Side-chain changes in a minibinder against a PilZ domain-containing protein

The starting design is a 65-residue minibinder that lays two helices and an N-terminal loop across the strands and loops of its target, a PilZ domain-containing protein from Planctomycetota. All structures and shifts in binding described here come from computation, and none has been checked by measurement.

Starting design: PVRDYRLNPEAIREFEALFRREARLFAELRQRNGGLSDDEEREFEDYKFSLPAFERAVRRARARR

Target: MAYITAKPQGTATRKPADIVREWLEQAASEGRPDHYSGKRKHPRIDWYAPAIVRVRAGQPDERAYYGQCSNLSTKGAAVRCSEGVPEGSIVVLHINDGEESVSAKVKHCSVGVGSYLLGLEFLLDAT

Predicted structure:
Amino acid sequence: MAYITAKPQGTATRKPADIVREWLEQAASEGRPDHYSGKRKHPRIDWYAPAIVRVRAGQPDERAYYGQCSNLSTKGAAVRCSEGVPEGSIVVLHINDGEESVSAKVKHCSVGVGSYLLGLEFLLDAT
Amino acid sequence: PVRDYRLNPEAIREFEALFRREARLFAELRQRNGGLSDDEEREFEDYKFSLPAFERAVRRARARR
């Protein structure tokens, strides 16, 4: 691998998996080890970065909802969100004030005291 | 710039309003119920731990300008 020590530059669009890997690097430097009992198939990092969840992205009725990441893995994230999003919905997730985003499917939506806990599965097969 | 979904001033105000609302709701819930359930405590902890991360992200966003 040439220039492993140099930052990649010059692409306008990165693959979703590469964006998630960068988020995981940020989470490793800022987050905490997962306090969950370790029953997950893919390990998660507790990472509490601010998140914006876009629903109906690219459509006239697009909405942006505000929340926080709770944890992150290579395959998904848990996000506490100010509004509920129906299971099955496709959303666009922005985390930690980054320019880049990843599309995800809402697998779970649980109602809390003042927020909704969204279980998101990243859509990594974008072409 | 177009479609900047990063922490612009409007988003910052929305997050600050969210944190204030959450703090009020949990304070009221504790008072009313004499405590929090395990799930409620987890939600409060997630909220509590996210505040420093938000403040750090706001500082980064402001430094970009």

On helix 1, binder Phe15 rests against target Pro50, Ile52, Tyr66 and Gly67, while binder Leu25, Phe26 and Leu29 gather around target Val113. On helix 2, binder Glu43 hydrogen-bonds to the target backbone from Val113 to Ser115, and binder Asp46 pairs with target Arg80. The binder's loop runs past target Asp97. Each step mutates the reference, the best binder so far.

Step 1 changes arginine 3 to lysine and serine 50 to alanine, and computed binding goes down sharply. Ala50 keeps serine's contact with target Gln68 but loses target Tyr48, while Lys3 only grazes the target. Binder Tyr5 also shifts from target Arg54, Glu62 and His94 toward Pro50 and Ile52. Either mutation could be responsible.

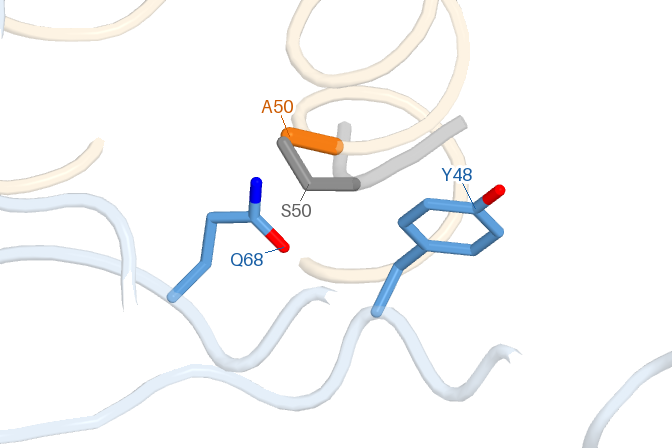
Serine 50 to alanine beside target Tyr48 and Gln68, with the old side chain gray, the new one orange and target residues blue. In every panel, a dashed line is a polar contact in that particular model; a bond that most other predictions lack is treated as absent in the text.

Step 2, leucine 18 to phenylalanine with leucine 29 to isoleucine, leaves predicted affinity about the same. Where Leu18 hardly reached the surface, the ring lies against target Gly67, Gln68, Cys81, Ser82 and Ser115. Ile29 still meets target Val113. The added packing brings no clear benefit, and the reference stays.

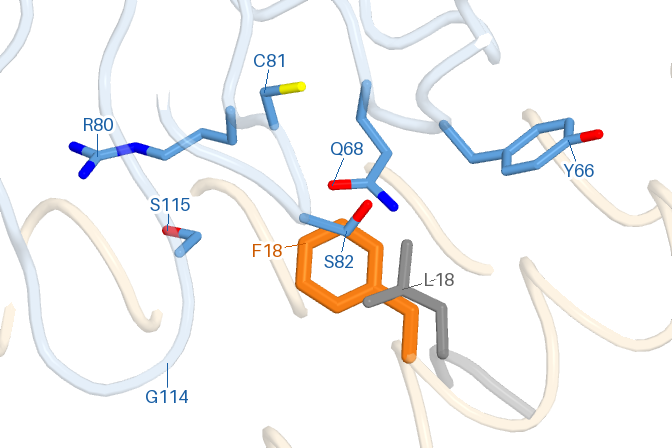
Leucine 18 to phenylalanine, with target Gln68, Cys81, Ser82 and Ser115.

Step 3 combines leucine 7 to glutamate with leucine 18 to phenylalanine, giving a much poorer predicted binder. Glu7 loses leucine's packing and backbone hydrogen bond with target Asp97, and Phe18 now packs only against target Ser82. Since Phe18 was tolerated before, a plausible cause is the new carboxylate being repelled by the acidic target loop.

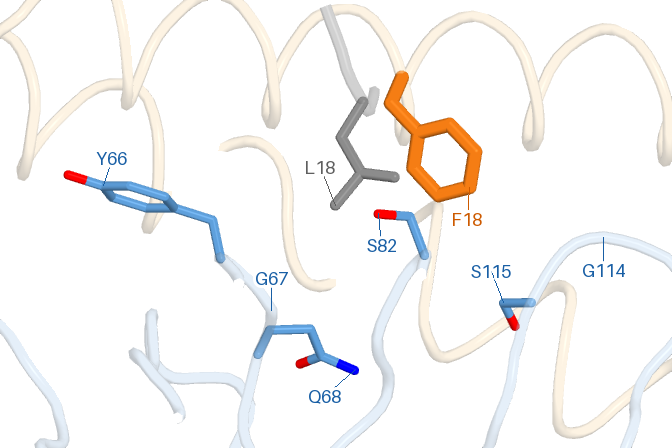
Leucine 18 to phenylalanine near target Tyr66, Gln68 and Ser82.

In step 4, leucine 18 to isoleucine and alanine 57 to glycine make predicted binding far weaker. The variant cannot be placed reliably, so contacts offer no explanation. Glycine removes the methyl group that touched target Pro50 and may also loosen helix 2.

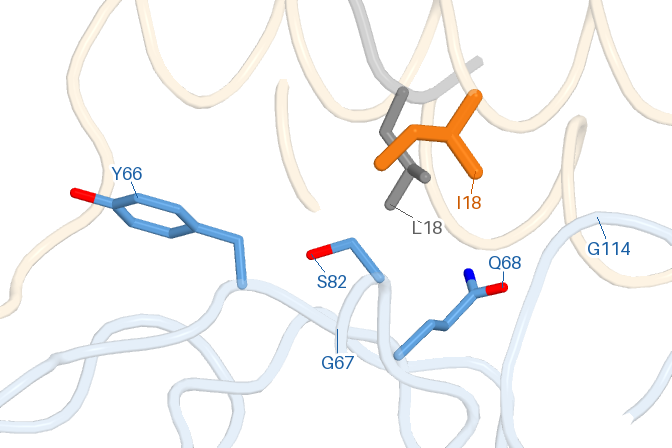
Leucine 18 to isoleucine near target Tyr66, Gly67 and Ser82.

Step 5 changes arginine 21 to glutamine and glutamate 43 to glutamine, and predicted affinity decreases greatly. Gln21 loses the hydrogen bond to the backbone of target Gly114. Of glutamate's hydrogen bonds to that same loop, Gln43 retains only the one to target Val113. A carboxylate probably suits these backbone groups better than an amide, though the two losses cannot be separated.

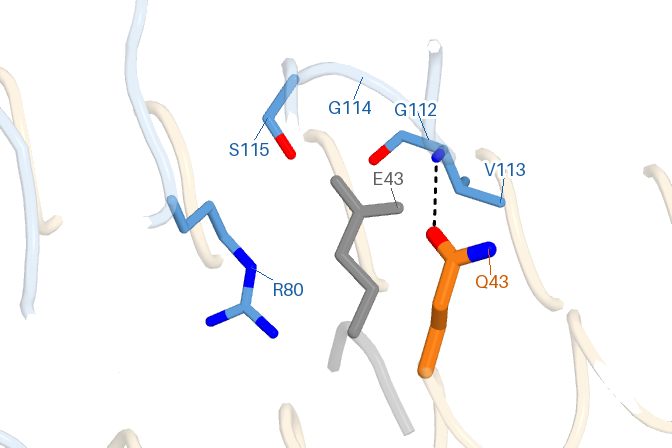
Glutamate 43 to glutamine, with target Arg80 and Gly112 through Ser115.

With phenylalanine 54 to leucine and arginine 60 to lysine in step 6, computed binding goes down steeply. Position 54 moves from target Pro50 to Gln68. Lys60 gives up arginine's salt bridge with target Glu30 and hydrogen bond with target Asn96, perhaps because a lone amine cannot span partners as a guanidinium group can.

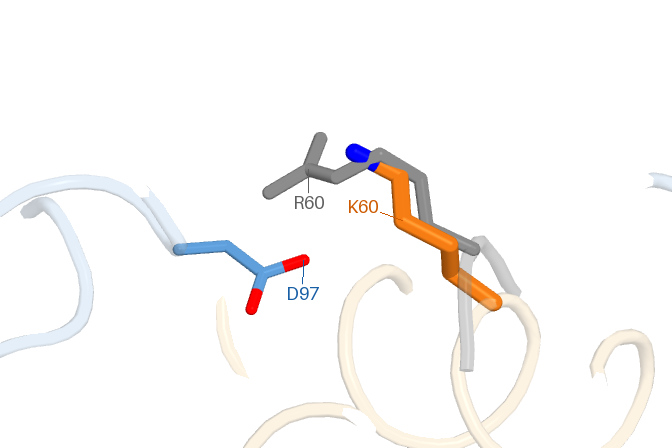
Arginine 60 to lysine near target Asp97, with the old binder overlaid on the new pose.

Step 7 takes glutamate 43 to arginine and arginine 56 to glutamine, and predicted binding is much weaker. No dependable arrangement of the complex emerges. Arg56 had only brushed target Glu30, so suspicion falls on Arg43, which would remove a hydrogen-bond acceptor and bring positive charge next to target Arg80.

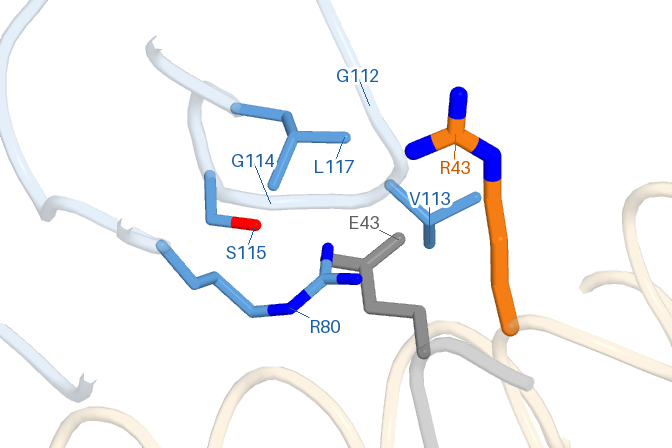
Glutamate 43 to arginine, with target Arg80, Val113 and Ser115.

After tyrosine 5 to histidine and phenylalanine 15 to tyrosine in step 8, computed binding is essentially unchanged. His5 stays against target Arg54 and His94 but drops the hydrogen bond to target Glu62. Tyr15 trades contact with target Ile52 for hydrogen bonds to the backbone of target Ala51 and Gly67. Gains and losses may cancel, and neither mutation is kept.

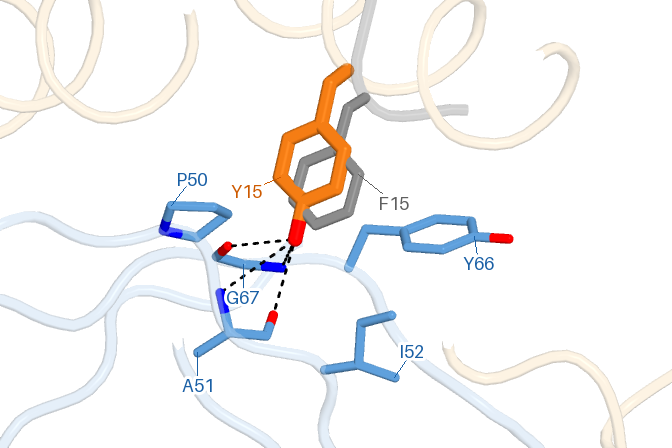
Phenylalanine 15 to tyrosine among target Pro50, Ala51, Ile52, Tyr66 and Gly67.

Step 9 changes tyrosine 5 to glutamate and glutamate 22 to leucine, and predicted affinity holds roughly level. Glu5 keeps none of tyrosine's contacts, which suggests that the ring is dispensable. Leu22 sits against target Gly114 as glutamate did. The starting design remains the reference.

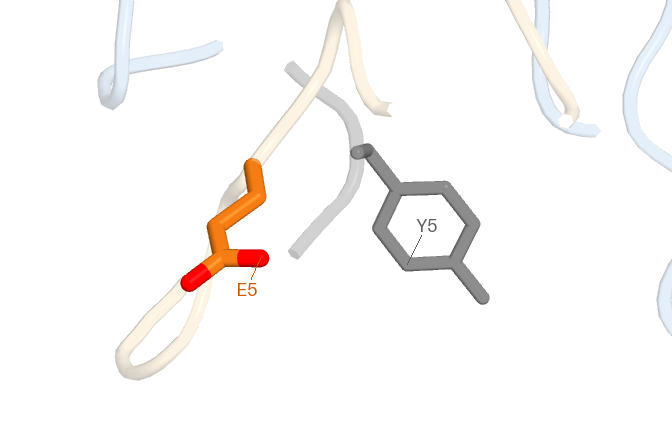
Tyrosine 5 to glutamate, with the old binder overlaid on the new pose and no target residue near enough to draw.

Step 10, glutamate 40 to phenylalanine with alanine 57 to glutamine, yields a far poorer predicted binder. The original residues touched target Val113 and Pro50, respectively. Both replacements are larger and might crowd the interface, but the modelled complex is too uncertain to show it.

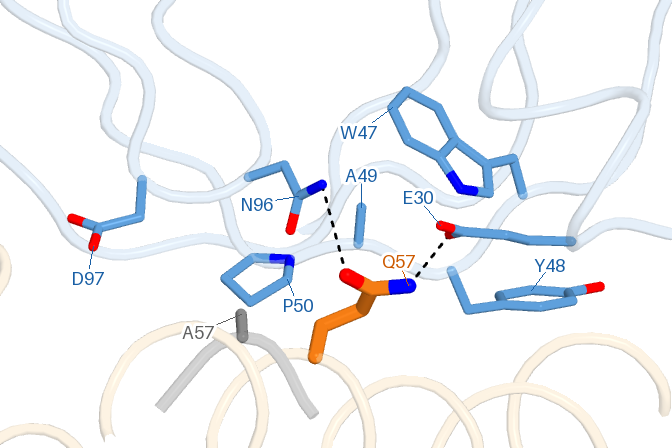
Alanine 57 to glutamine near target Tyr48, Pro50 and Asn96.

Step 11 changes phenylalanine 15 to histidine and glutamate 22 to glutamine, and predicted affinity increases. His15 lets go of target Ile52, keeps target Pro50, Tyr66 and Gly67, and adds a hydrogen bond to the backbone of that glycine. Gln22 still touches target Gly114. Elsewhere, binder Arg21 bonds to the backbone of target Ser82, and binder Glu43 gains a salt bridge with target Arg80. A polar ring may suit this exposed stretch of strand, though neither mutation is tested alone. Both enter the reference.

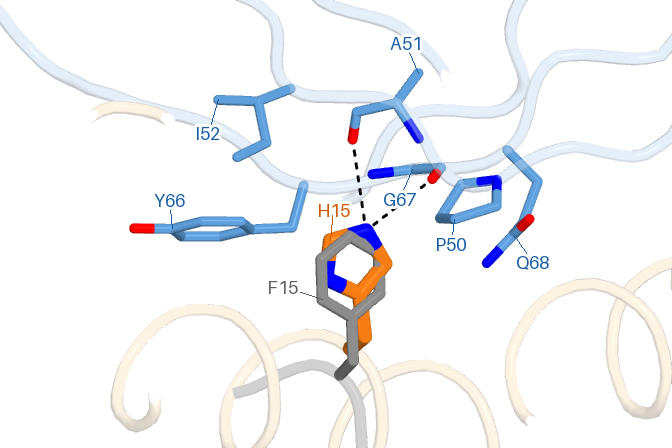
Phenylalanine 15 to histidine among target Pro50, Ile52, Tyr66 and Gly67.

In step 12, phenylalanine 26 to leucine and aspartate 46 to arginine send computed binding far down. Phe26 had touched target Val113, while Asp46 had hydrogen-bonded to target Tyr48 and paired with target Arg80. The variant has no trustworthy placement, but turning that salt bridge into a meeting of like charges is a likely cost.

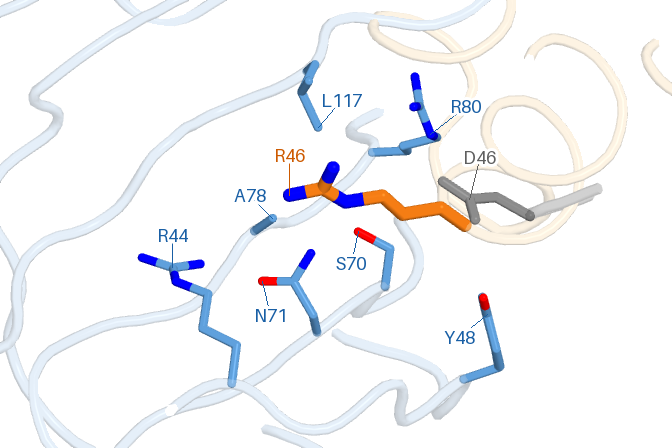
Aspartate 46 to arginine near target Tyr48, Ser70 and Arg80, with the variant overlaid on the earlier design's pose.

Step 13 takes glutamate 14 to arginine and alanine 57 to threonine, and predicted binding is weaker. Arg14 keeps the contact with target Tyr66, and Thr57 stays on target Pro50 while adding a hydrogen bond to target Asn96. These contacts do not explain the decline, although the lost salt bridge between binder Glu43 and target Arg80 may contribute.

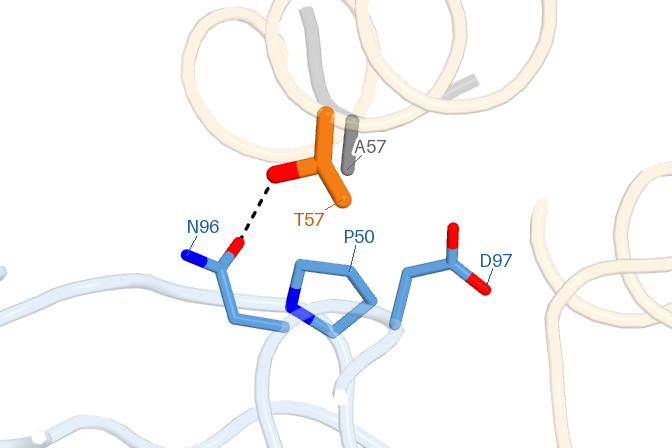
Alanine 57 to threonine, with target Pro50, Asn96 and Asp97.

Step 14, arginine 3 to lysine with tyrosine 5 to glycine, gives a better predicted binder. Gly5 surrenders the ring's contacts with target Arg54, Glu62 and His94, while Lys3 makes a backbone hydrogen bond to target Arg54, where Arg3 had no lasting partner. Removing the ring may let the loop settle differently, since Lys3 made no such bond alongside Tyr5 in step 1. The gain comes even though binder Asp4 approaches the like-charged target Glu99 and binder His15 loses its hydrogen bond. This variant becomes the reference.

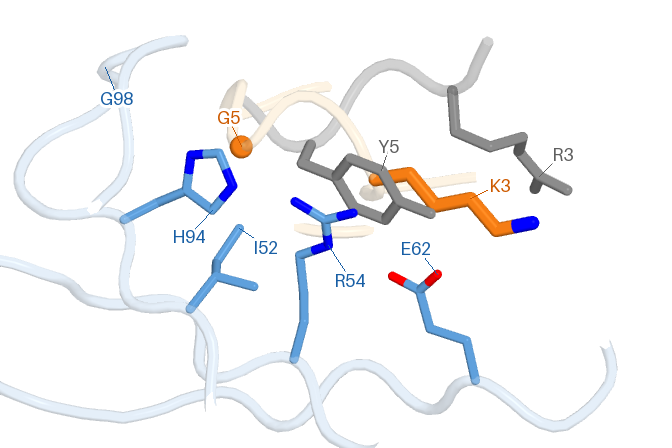
Tyrosine 5 to glycine and arginine 3 to lysine, with target Arg54, Glu62 and His94.

With glutamine 22 to leucine and phenylalanine 54 to tyrosine in step 15, predicted affinity decreases sharply. Leu22 still meets target Gly114 but cannot make the hydrogen bond to target Gln68 that Gln22 has in the reference. Tyr54 remains on target Pro50. Leu22 was tolerated in step 9, so the cost may lie in losing this newer bond or in accommodating the tyrosine hydroxyl.

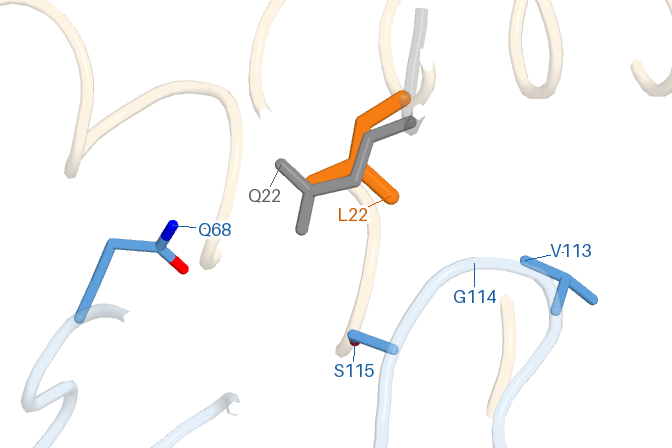
Glutamine 22 to leucine near target Gln68 and Gly114.

Step 16 changes leucine 7 to alanine and phenylalanine 19 to tyrosine, and predicted binding is far weaker. Tyr19 touches target Gln68 as phenylalanine did, but Ala7 loses both packing and the backbone hydrogen bond with target Asp97. Binder Lys3 and Arg6 lose hydrogen bonds too. Together with step 3, this suggests that leucine's bulk helps seat the loop.

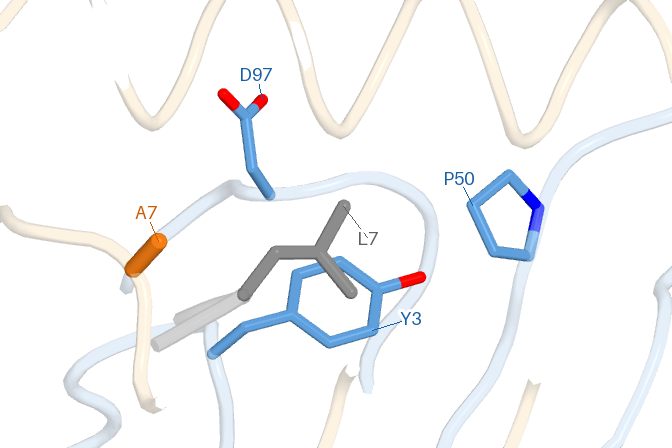
Leucine 7 to alanine, with target Tyr3, Pro50 and Asp97.

The best design is the reference from step 14, which carries Lys3, Gly5, His15 and Gln22 and is a far better predicted binder than the start.

Final design: PVKDGRLNPEAIREHEALFRRQARLFAELRQRNGGLSDDEEREFEDYKFSLPAFERAVRRARARR

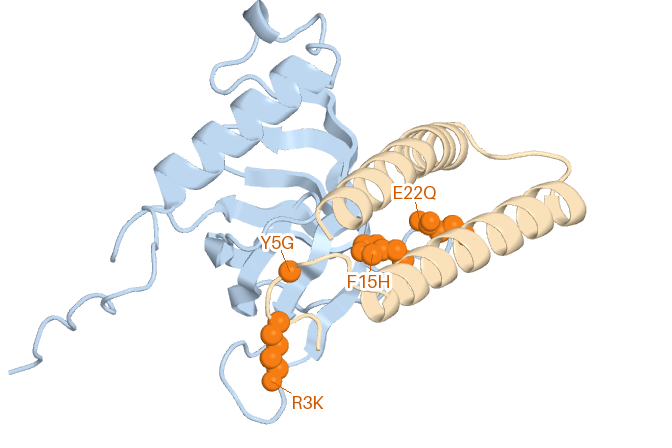
The final complex, with the target pale blue, the binder pale orange and side chains that differ from the start as orange spheres.

The predictions favor acidic side chains at binder positions 43 and 46, facing target Arg80, and arginines at 21 and 60 to reach the backbone of target Gly114 and target Asn96. Nonpolar packing comes from binder Leu25, Phe26 and Leu29 around target Val113, and from binder Phe54 and the small Ala57 on target Pro50. The preferred binder also has histidine at 15, glutamine at 22, and a loop that pairs Lys3 with Gly5 while keeping Leu7 against target Asp97. Because the mutations come in pairs, each single preference is an inference. On that basis, the predictions argue against neutralizing binder Glu43, reversing either acid's charge, shrinking or charging Leu7, or replacing Ala57, and they show that extra contacts alone need not improve a design.